User: What chemical problem does this site on Hypoxic response protein 1, from Bacillota, pose for a nanobody?

Target: MKVRDVMSEEVECVRPDTPILEAAKIMQKSDVGSVPVCDNKRLLGIVTDRDIVVRGIASHGNPMSLNAGQVMSTDVVTVAPDTDVHQASALMSDHQVRRLPVVERGEICGMLALGDLAVERVHVNEAGEALSDISHGIQH

Starting nanobody: QLQLVESGGGLVQAGGSMRLSCAASGSISDTIMGWHRQAPGKQRELVAAIYDKYPNYDDSVKGRFTISRDNTKNTVYLQMNSLKVEDTAVYYCARYDYDDGQQRYWGQGTQVTVSS

Backbone model:
Amino acid sequence: MKVRDVMSEEVECVRPDTPILEAAKIMQKSDVGSVPVCDNKRLLGIVTDRDIVVRGIASHGNPMSLNAGQVMSTDVVTVAPDTDVHQASALMSDHQVRRLPVVERGEICGMLALGDLAVERVHVNEAGEALSDISHGIQH
Amino acid sequence: QLQLVESGGGLVQAGGSMRLSCAASGSISDTIMGWHRQAPGKQRELVAAIYDKYPNYDDSVKGRFTISRDNTKNTVYLQMNSLKVEDTAVYYCARYDYDDGQQRYWGQGTQVTVSS
């Protein structure tokens, strides 16, 4: 199973000049803890709710004057659409991230969330439980 | 082949200032450029990065270091003020590229040593 098979293809990026307040509103509206920062689909970085709190609000400056490019993380782990989902899951675990940008030929083409992988795990477990119940025989 | 060459490192007393330069063999316009550092026995860590006019900094250097760029000279700078002994490291220039897991192109590094 490849990342392209489970990824979200509708990627909502912010620009580096997007105010952090607007980035926070997008996070709230979409119920996500991070958003990619892009310029014409080119990935520049990731801004997280933690970045906004730590670097934006706790900075002693005016947080309304800060933009996504000023608080984003540029040490971003990415995957390709053809990456195996088990490898992507391992990358999420190793780097302690819940979302990975999916990049092909320098352009962001999707987002892979831990929830996308968890739904697949739940589906497999449900099928396994059904087979276990049949195999053990429900005794009446 | 993109080449990145750092210069400007050396020995400086604590509280002093130093400016690092990174010359690129090709255009750096519309790219993300940055500086990382590695102290002996430690992992390489981000110091500062810049896209266009948008710099960002690790919390340990914010307010003391300034990253800037001159696209006409294909050069990136790191102005380091109020230097501390903890800033002692090899400083590497980087260009960020997220294509298919490739993260960065690196320079060879320049040593910065801050003495007490």
């Amino acid at each position: 199973m490849k990342v392209r098979d489970v990824m979200s293809e509708e990627v909502e990026c912010v620009r580096p000049d997007t105010p952090i307040l607007e980035a926070a509103k997008i996070m709230q509206k979409s119920d996500v803890g991070s958003v990619p920062v892009c310029d014409n689909k080119r990935l520049l970085g990731i801004v997280t709710d933690r970045d906004i709190v730590v670097r934006g609000i706790a900075s002693h400056g005016n947080p309304m004057s800060l933009n996504a490019g000023q608080v984003m993380s540029t040490d971003v782990v990415t995957v390709a659409p053809d990456t195996d989902v088990h490898q992507a899951s391992a990358l999420m675990s190793d780097h302690q991230v819940r979302r990975l940008p999916v990049v092909e030929r320098g352009e962001i083409c999707g987002m892979l969330a831990l929830g996308d992988l968890a739904v697949e795990r739940v589906h497999v477990n449900e099928a396994g439980e059904a087979l276990s119940d049949i195999s053990h025989g429900i005794q009446h | 082949q993109l080449q990145l060459v750092e210069s400007g490192g050396g020995l400086v007393q604590a509280g002093g200032s130093m400016r690092l330069s990174c010359a690129a063999s090709g255009s750096i316009s519309d790219t993300i450029m940055g500086w990382h550092r590695q102290a002996p026995g430690k992992q390489r860590e981000l110091v500062a990065a810049i896209y266009d006019k948008y710099p960002n900094y690790d919390d340990s250097v914010k307010g003391r270091f300034t990253i800037s760029r001159d696209n006409t000279k294909n050069t990136v700078y790191l102005q380091m003020n109020s230097l501390k002994v903890e800033d002692t490291a090899v400083y590497y220039c980087a260009r960020y590229d997220y294509d298919d897991g490739q993260q960065r192109y690196w320079g060879q590094g320049t040593q910065v040593t801050v003495s007490s």

Advisor: The site mixes nonpolar side chains with charged groups and exposed backbone, so a binder must cover greasy patches while replacing the hydrogen bonds that polar groups make with water. Every structure and binding outcome here comes from computation rather than experiment. Numbering runs sequentially along each chain, without an antibody scheme.

User: How does binding shift, if at all, with Pro55Glu+Gly101Tyr?

Advisor: Predicted binding falls sharply, with no reliable pose. Originally, Pro55 in the binder's CDR2 loop grazes target Gly69 and Gln70, and Gly101 in CDR3 grazes target Thr78. Either mutation might alter loop shape, but their effects can't be separated. The starting sequence remains the working design.

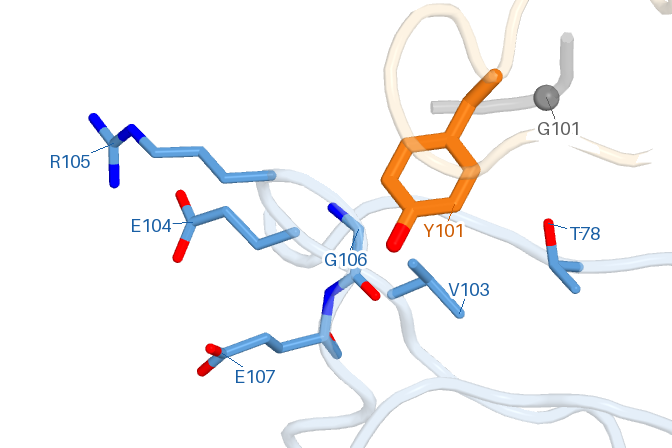
Gly101Tyr overlaid on the earlier pose, with the old residue gray, the new one orange and target residues, including Thr78 and Arg105, blue. These views use one predicted model apiece and draw its polar contacts as dashes; only those that persist from model to model count as bonds in the text.

User: How does Tyr98Met compare with the working design?

Advisor: It is predicted to bind far worse. In CDR3, Tyr98 rests against target Leu43, Leu44 and Val76 and hydrogen-bonds to the backbone of Leu44 and Thr74. Methionine has neither ring nor hydroxyl, which may explain why this mutant cannot be placed confidently.

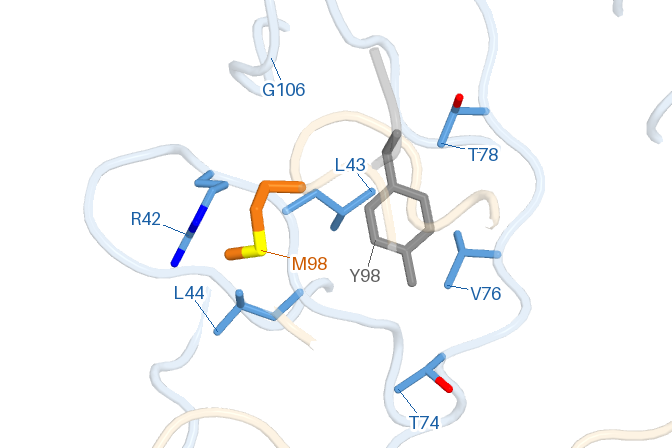
Tyr98Met overlaid on the earlier pose, near target Leu43, Leu44 and Val76.

User: Is Tyr98His an improvement or a regression?

Advisor: A large predicted regression, without a dependable pose. Histidine is aromatic and can hydrogen-bond, but is probably too short and polar to reproduce tyrosine's contacts.

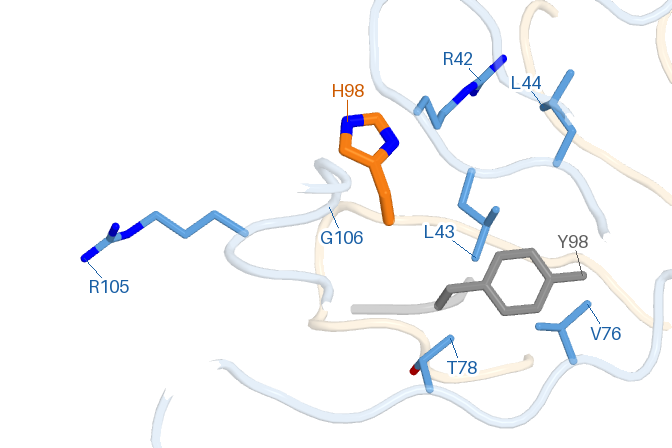
Tyr98His overlaid on the earlier pose, near target Leu43, Leu44 and Val76.

User: Could Ile32Val boost binding?

Advisor: Yes, predicted binding improves, and this becomes the working design. The CDR1 side chain still meets target Leu44 with one carbon fewer, while binder Ala49 loses contact with target Thr74. These contacts don't explain the gain.

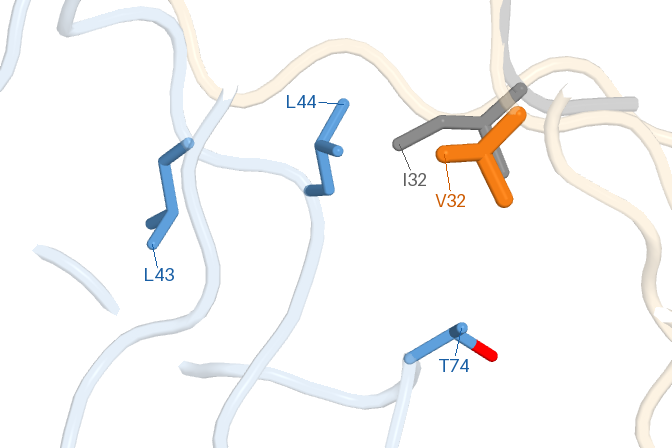
Ile32Val beside target Leu43, Leu44 and Thr74.

User: Which way, if any, does Asp100Pro move binding?

Advisor: Steeply downward in the prediction, leaving no trustworthy pose. Asp100 in CDR3 only brushes target Ala80 and Val103, so lost contacts offer little explanation.

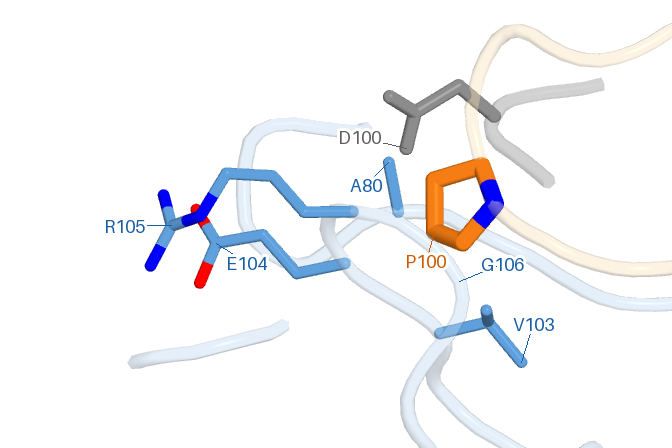
Asp100Pro overlaid on the earlier pose, near target Ala80 and Val103.

User: Following Asp30Gly+Asp100Pro, how does the binder compare with the working design?

Advisor: It is predicted to bind far better, and both mutations are kept. Pro100 nestles against target Thr78, Val79, Ala80 and Val103, a largely nonpolar patch that plausibly suits its ring better than a carboxylate. Binder Ala49 and Tyr98 gain packing against target Thr74, and Tyr98's backbone hydrogen-bonds to target Thr78.

Since proline alone fares badly, Gly30 in CDR1 makes the difference between these two mutants. Yet it simply keeps Asp30's backbone hydrogen bond to target Arg42. Added flexibility or reduced negative charge might help, but the contacts don't reveal how.

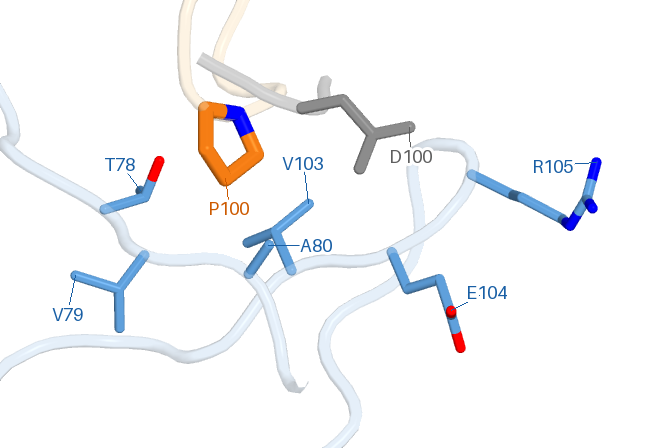
Asp100Pro beside target Thr78, Val79, Ala80 and Val103.

User: Is Tyr51Lys a step forward or back?

Advisor: A long step back in predicted binding, with no settled pose. Tyr51 in CDR2 lies against target Pro16, Asp39 and Leu44, hydrogen-bonding to Asp39 and Arg42. Lysine could in principle pair with that aspartate, but probably cannot replace the ring's broad surface.

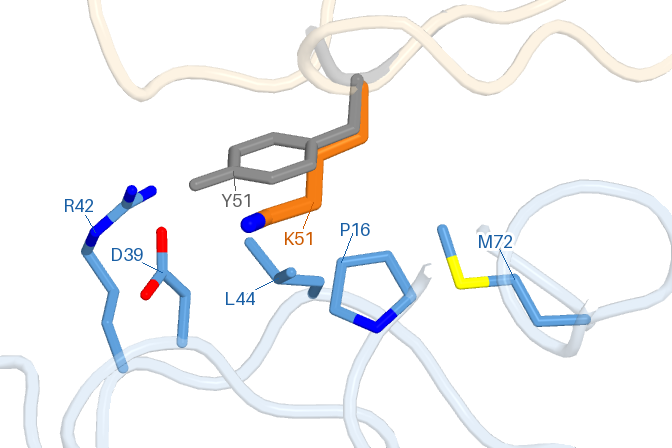
Tyr51Lys overlaid on the earlier pose, near target Pro16, Asp39 and Leu44.

User: Could Pro100Gln strengthen binding?

Advisor: No, it is expected to weaken it. Proline's packing against target Thr78, Val79, Ala80 and Val103 disappears, and glutamine makes no lasting contact. Its flexible, polar side chain may prefer water.

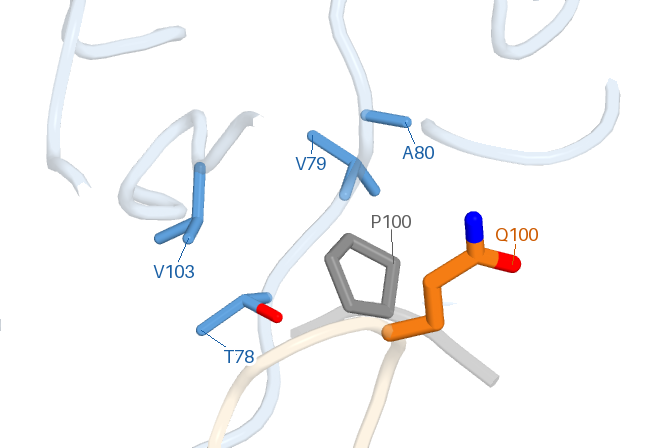
Pro100Gln with target Thr78, Val79, Ala80 and Val103.

User: Does binding shift with Thr31Tyr?

Advisor: It is predicted to rise, and Tyr31 joins the working design. In CDR1, threonine scarcely reaches target Arg42, whereas tyrosine lies against it, plausibly because aromatic rings pair well with arginine's flat, charged end. Binder Gln103 also gains a hydrogen bond to target Thr78, and binder Arg104 gains one to the backbone of target Thr74. Meanwhile, binder Val32 and Ala49 lose their packing against target Thr74, as does binder Asn56 against target Gln70.

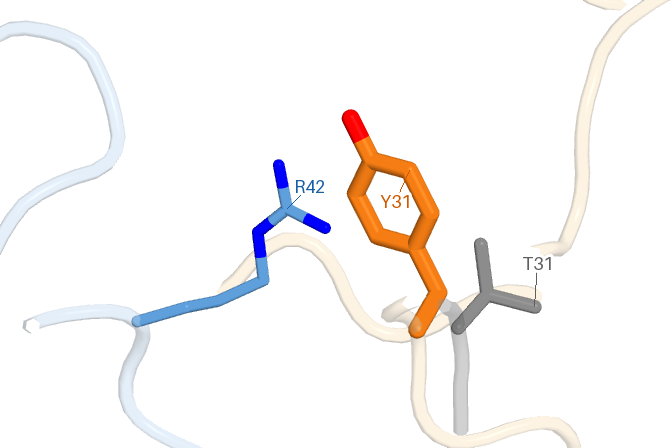
Thr31Tyr beside target Arg42.

User: How does Tyr51Gly measure up to the working design?

Advisor: Its computed binding is far worse, and its placement is uncertain. Glycine leaves no side chain to cover target Pro16 and Leu44 or hydrogen-bond to Asp39, and may also loosen CDR2.

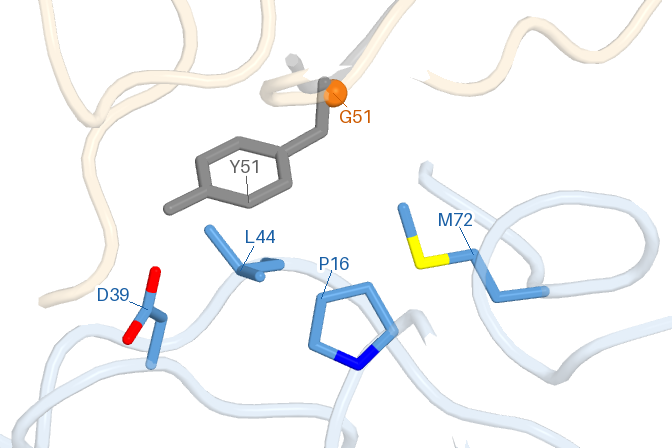
Tyr51Gly overlaid on the earlier pose, near target Pro16, Asp39 and Leu44.

User: Is Tyr51Asn a gain or a loss?

Advisor: A large predicted loss, again without a convincing pose. Asparagine can donate a hydrogen bond, but probably lacks the reach and surface that tyrosine offers target Asp39, Pro16 and Leu44.

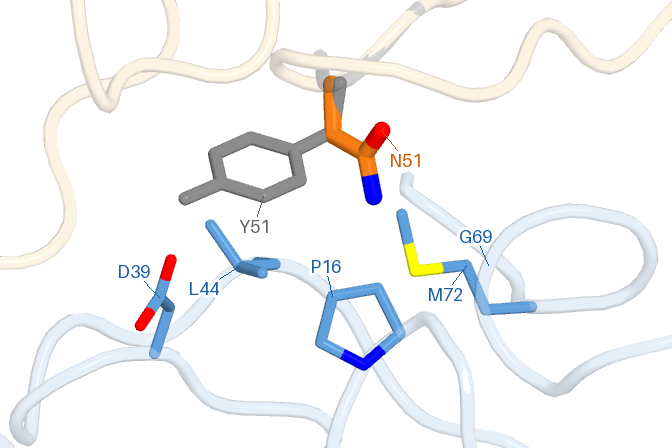
Tyr51Asn overlaid on the earlier pose, near target Pro16, Asp39 and Leu44.

User: Could Pro55Asp+Tyr98Lys raise affinity?

Advisor: No, predicted affinity drops greatly, and no reliable pose emerges. Binder Pro55 only skims the target, while Tyr98 packs against target Leu43, Leu44, Thr74 and Val76. Placing a charge on that patch is the likelier cause, given the other Tyr98 mutants, although Asp55 may contribute.

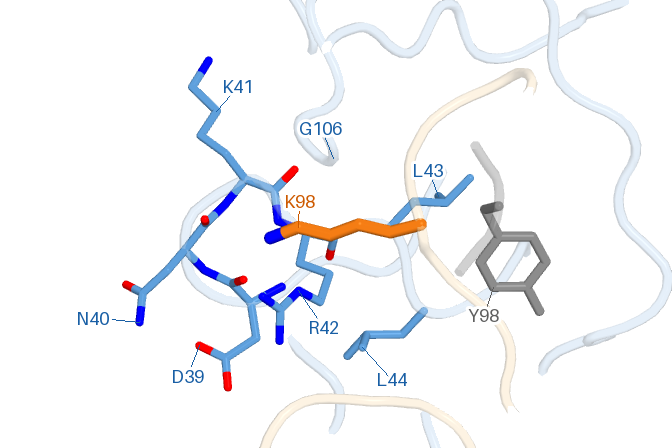
Tyr98Lys overlaid on the earlier pose, near target Arg42, Leu43 and Leu44.

User: What shift, if any, comes with Pro55Ala+Gln103Thr?

Advisor: Predicted binding stays about level, so the working design is unchanged. Ala55, like proline, just brushes target Gln70. In CDR3, Thr103 trades glutamine's hydrogen bond to target Thr78 for a glancing contact. That bond seems dispensable, unless the two mutations offset each other.

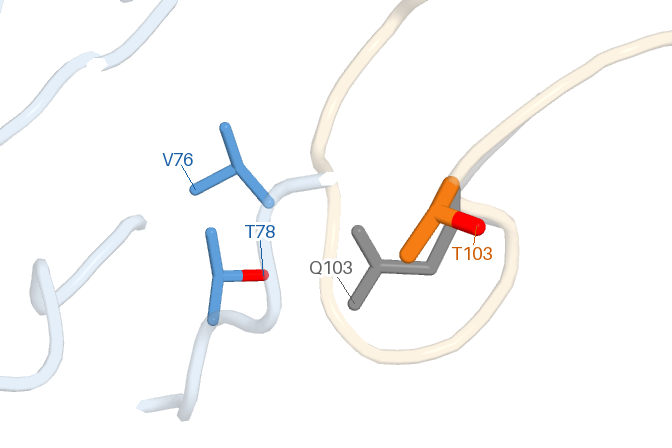
Gln103Thr near target Val76 and Thr78.

User: How does Pro100Gly compare with the working design?

Advisor: It is modelled as binding worse. Glycine only grazes target Thr78, Val79, Ala80 and Val103, suggesting that proline's ring supplies useful packing and perhaps rigidity. Binder Gln103 loses its bond to target Thr78, although binder Asn56 regains contact with target Gln70.

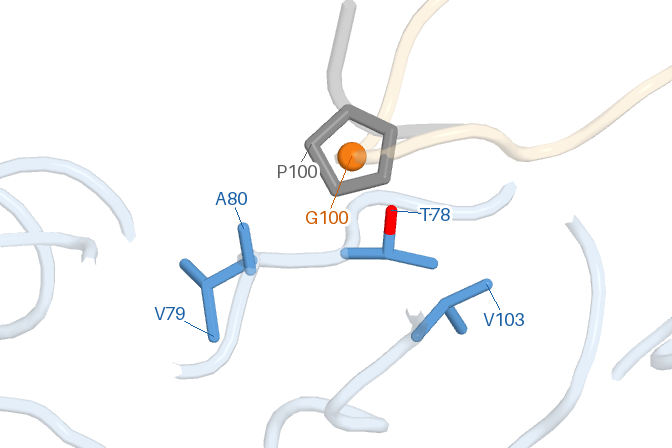
Pro100Gly with target Thr78, Val79, Ala80 and Val103.

User: Is Tyr98Phe+Gln103Lys an improvement or a regression?

Advisor: A predicted regression. Phe98 keeps the ring's packing and the backbone bond to target Thr78 but, lacking a hydroxyl, loses the bonds to the target backbone at Leu44 and Thr74. Lys103 gives up glutamine's bond and finds no stable partner. Elsewhere, binder Arg104 loses its bond to target Thr74, while binder Asn56 and Asp99 gain contacts with target Gln70 and Gly106, respectively. The missing hydroxyl is a plausible cause, but neither mutation is tested alone.

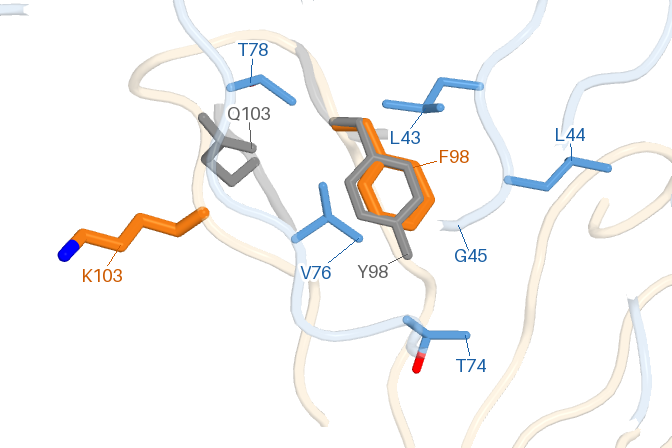
Tyr98Phe+Gln103Lys near target Leu44, Thr74, Val76 and Thr78.

User: Could Pro100Tyr boost binding?

Advisor: No, binding is expected to fall. Of proline's target partners, tyrosine keeps only Ala80. Binder Tyr98 loses its packing against target Thr74, and binder Gln103 its bond to target Thr78, though binder Asn56 and Asp99 again pick up target Gln70 and Gly106. Together with the glutamine and glycine mutants, this suggests that proline's shape matters more than sheer size.

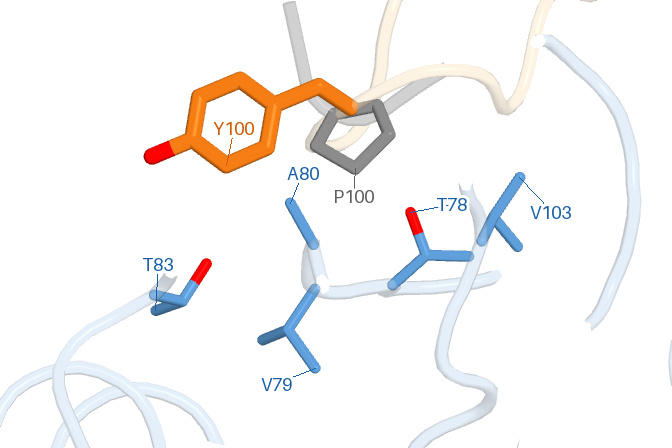
Pro100Tyr with target Thr78, Val79, Ala80 and Val103.

User: Which design comes out best overall?

Advisor: The one carrying Asp30Gly+Thr31Tyr+Ile32Val+Asp100Pro. It is predicted to bind far better than the start, with a confidently modelled interface.

Final nanobody: QLQLVESGGGLVQAGGSMRLSCAASGSISGYVMGWHRQAPGKQRELVAAIYDKYPNYDDSVKGRFTISRDNTKNTVYLQMNSLKVEDTAVYYCARYDYDPGQQRYWGQGTQVTVSS

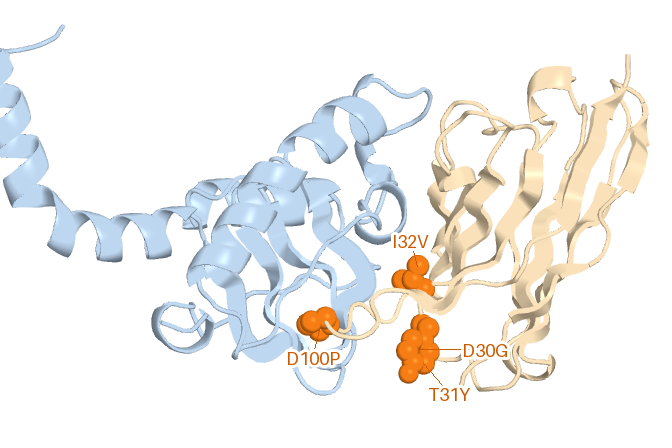
The whole final complex, with the target pale blue, the binder pale orange and the side chains that differ from the start as orange spheres.

User: What does this target want from a binder?

Advisor: The predictions favor two tyrosine anchors that combine packing with hydrogen bonding. Binder Tyr51 covers target Pro16 and Leu44 and bonds to Asp39, while binder Tyr98 covers the patch around target Leu43, Leu44 and Val76 and bonds to exposed backbone.

They also favor a compact proline at binder position 100, against target Thr78, Val79, Ala80 and Val103, when Gly30 accompanies it. In CDR1, they prefer Tyr31 against target Arg42 and the small, nonpolar Val32 against target Leu44. Binder Tyr54, Asn56, Tyr57 and Tyr96 add contacts, and Arg104 forms a salt bridge with target Asp75, but their importance is untested.

Binder positions 55 and 103 appear to tolerate alanine and threonine together. The predictions argue against replacing either anchor with a smaller, flexible or charged residue, exchanging Pro100 for glutamine, glycine or tyrosine, or introducing that proline while Asp30 remains.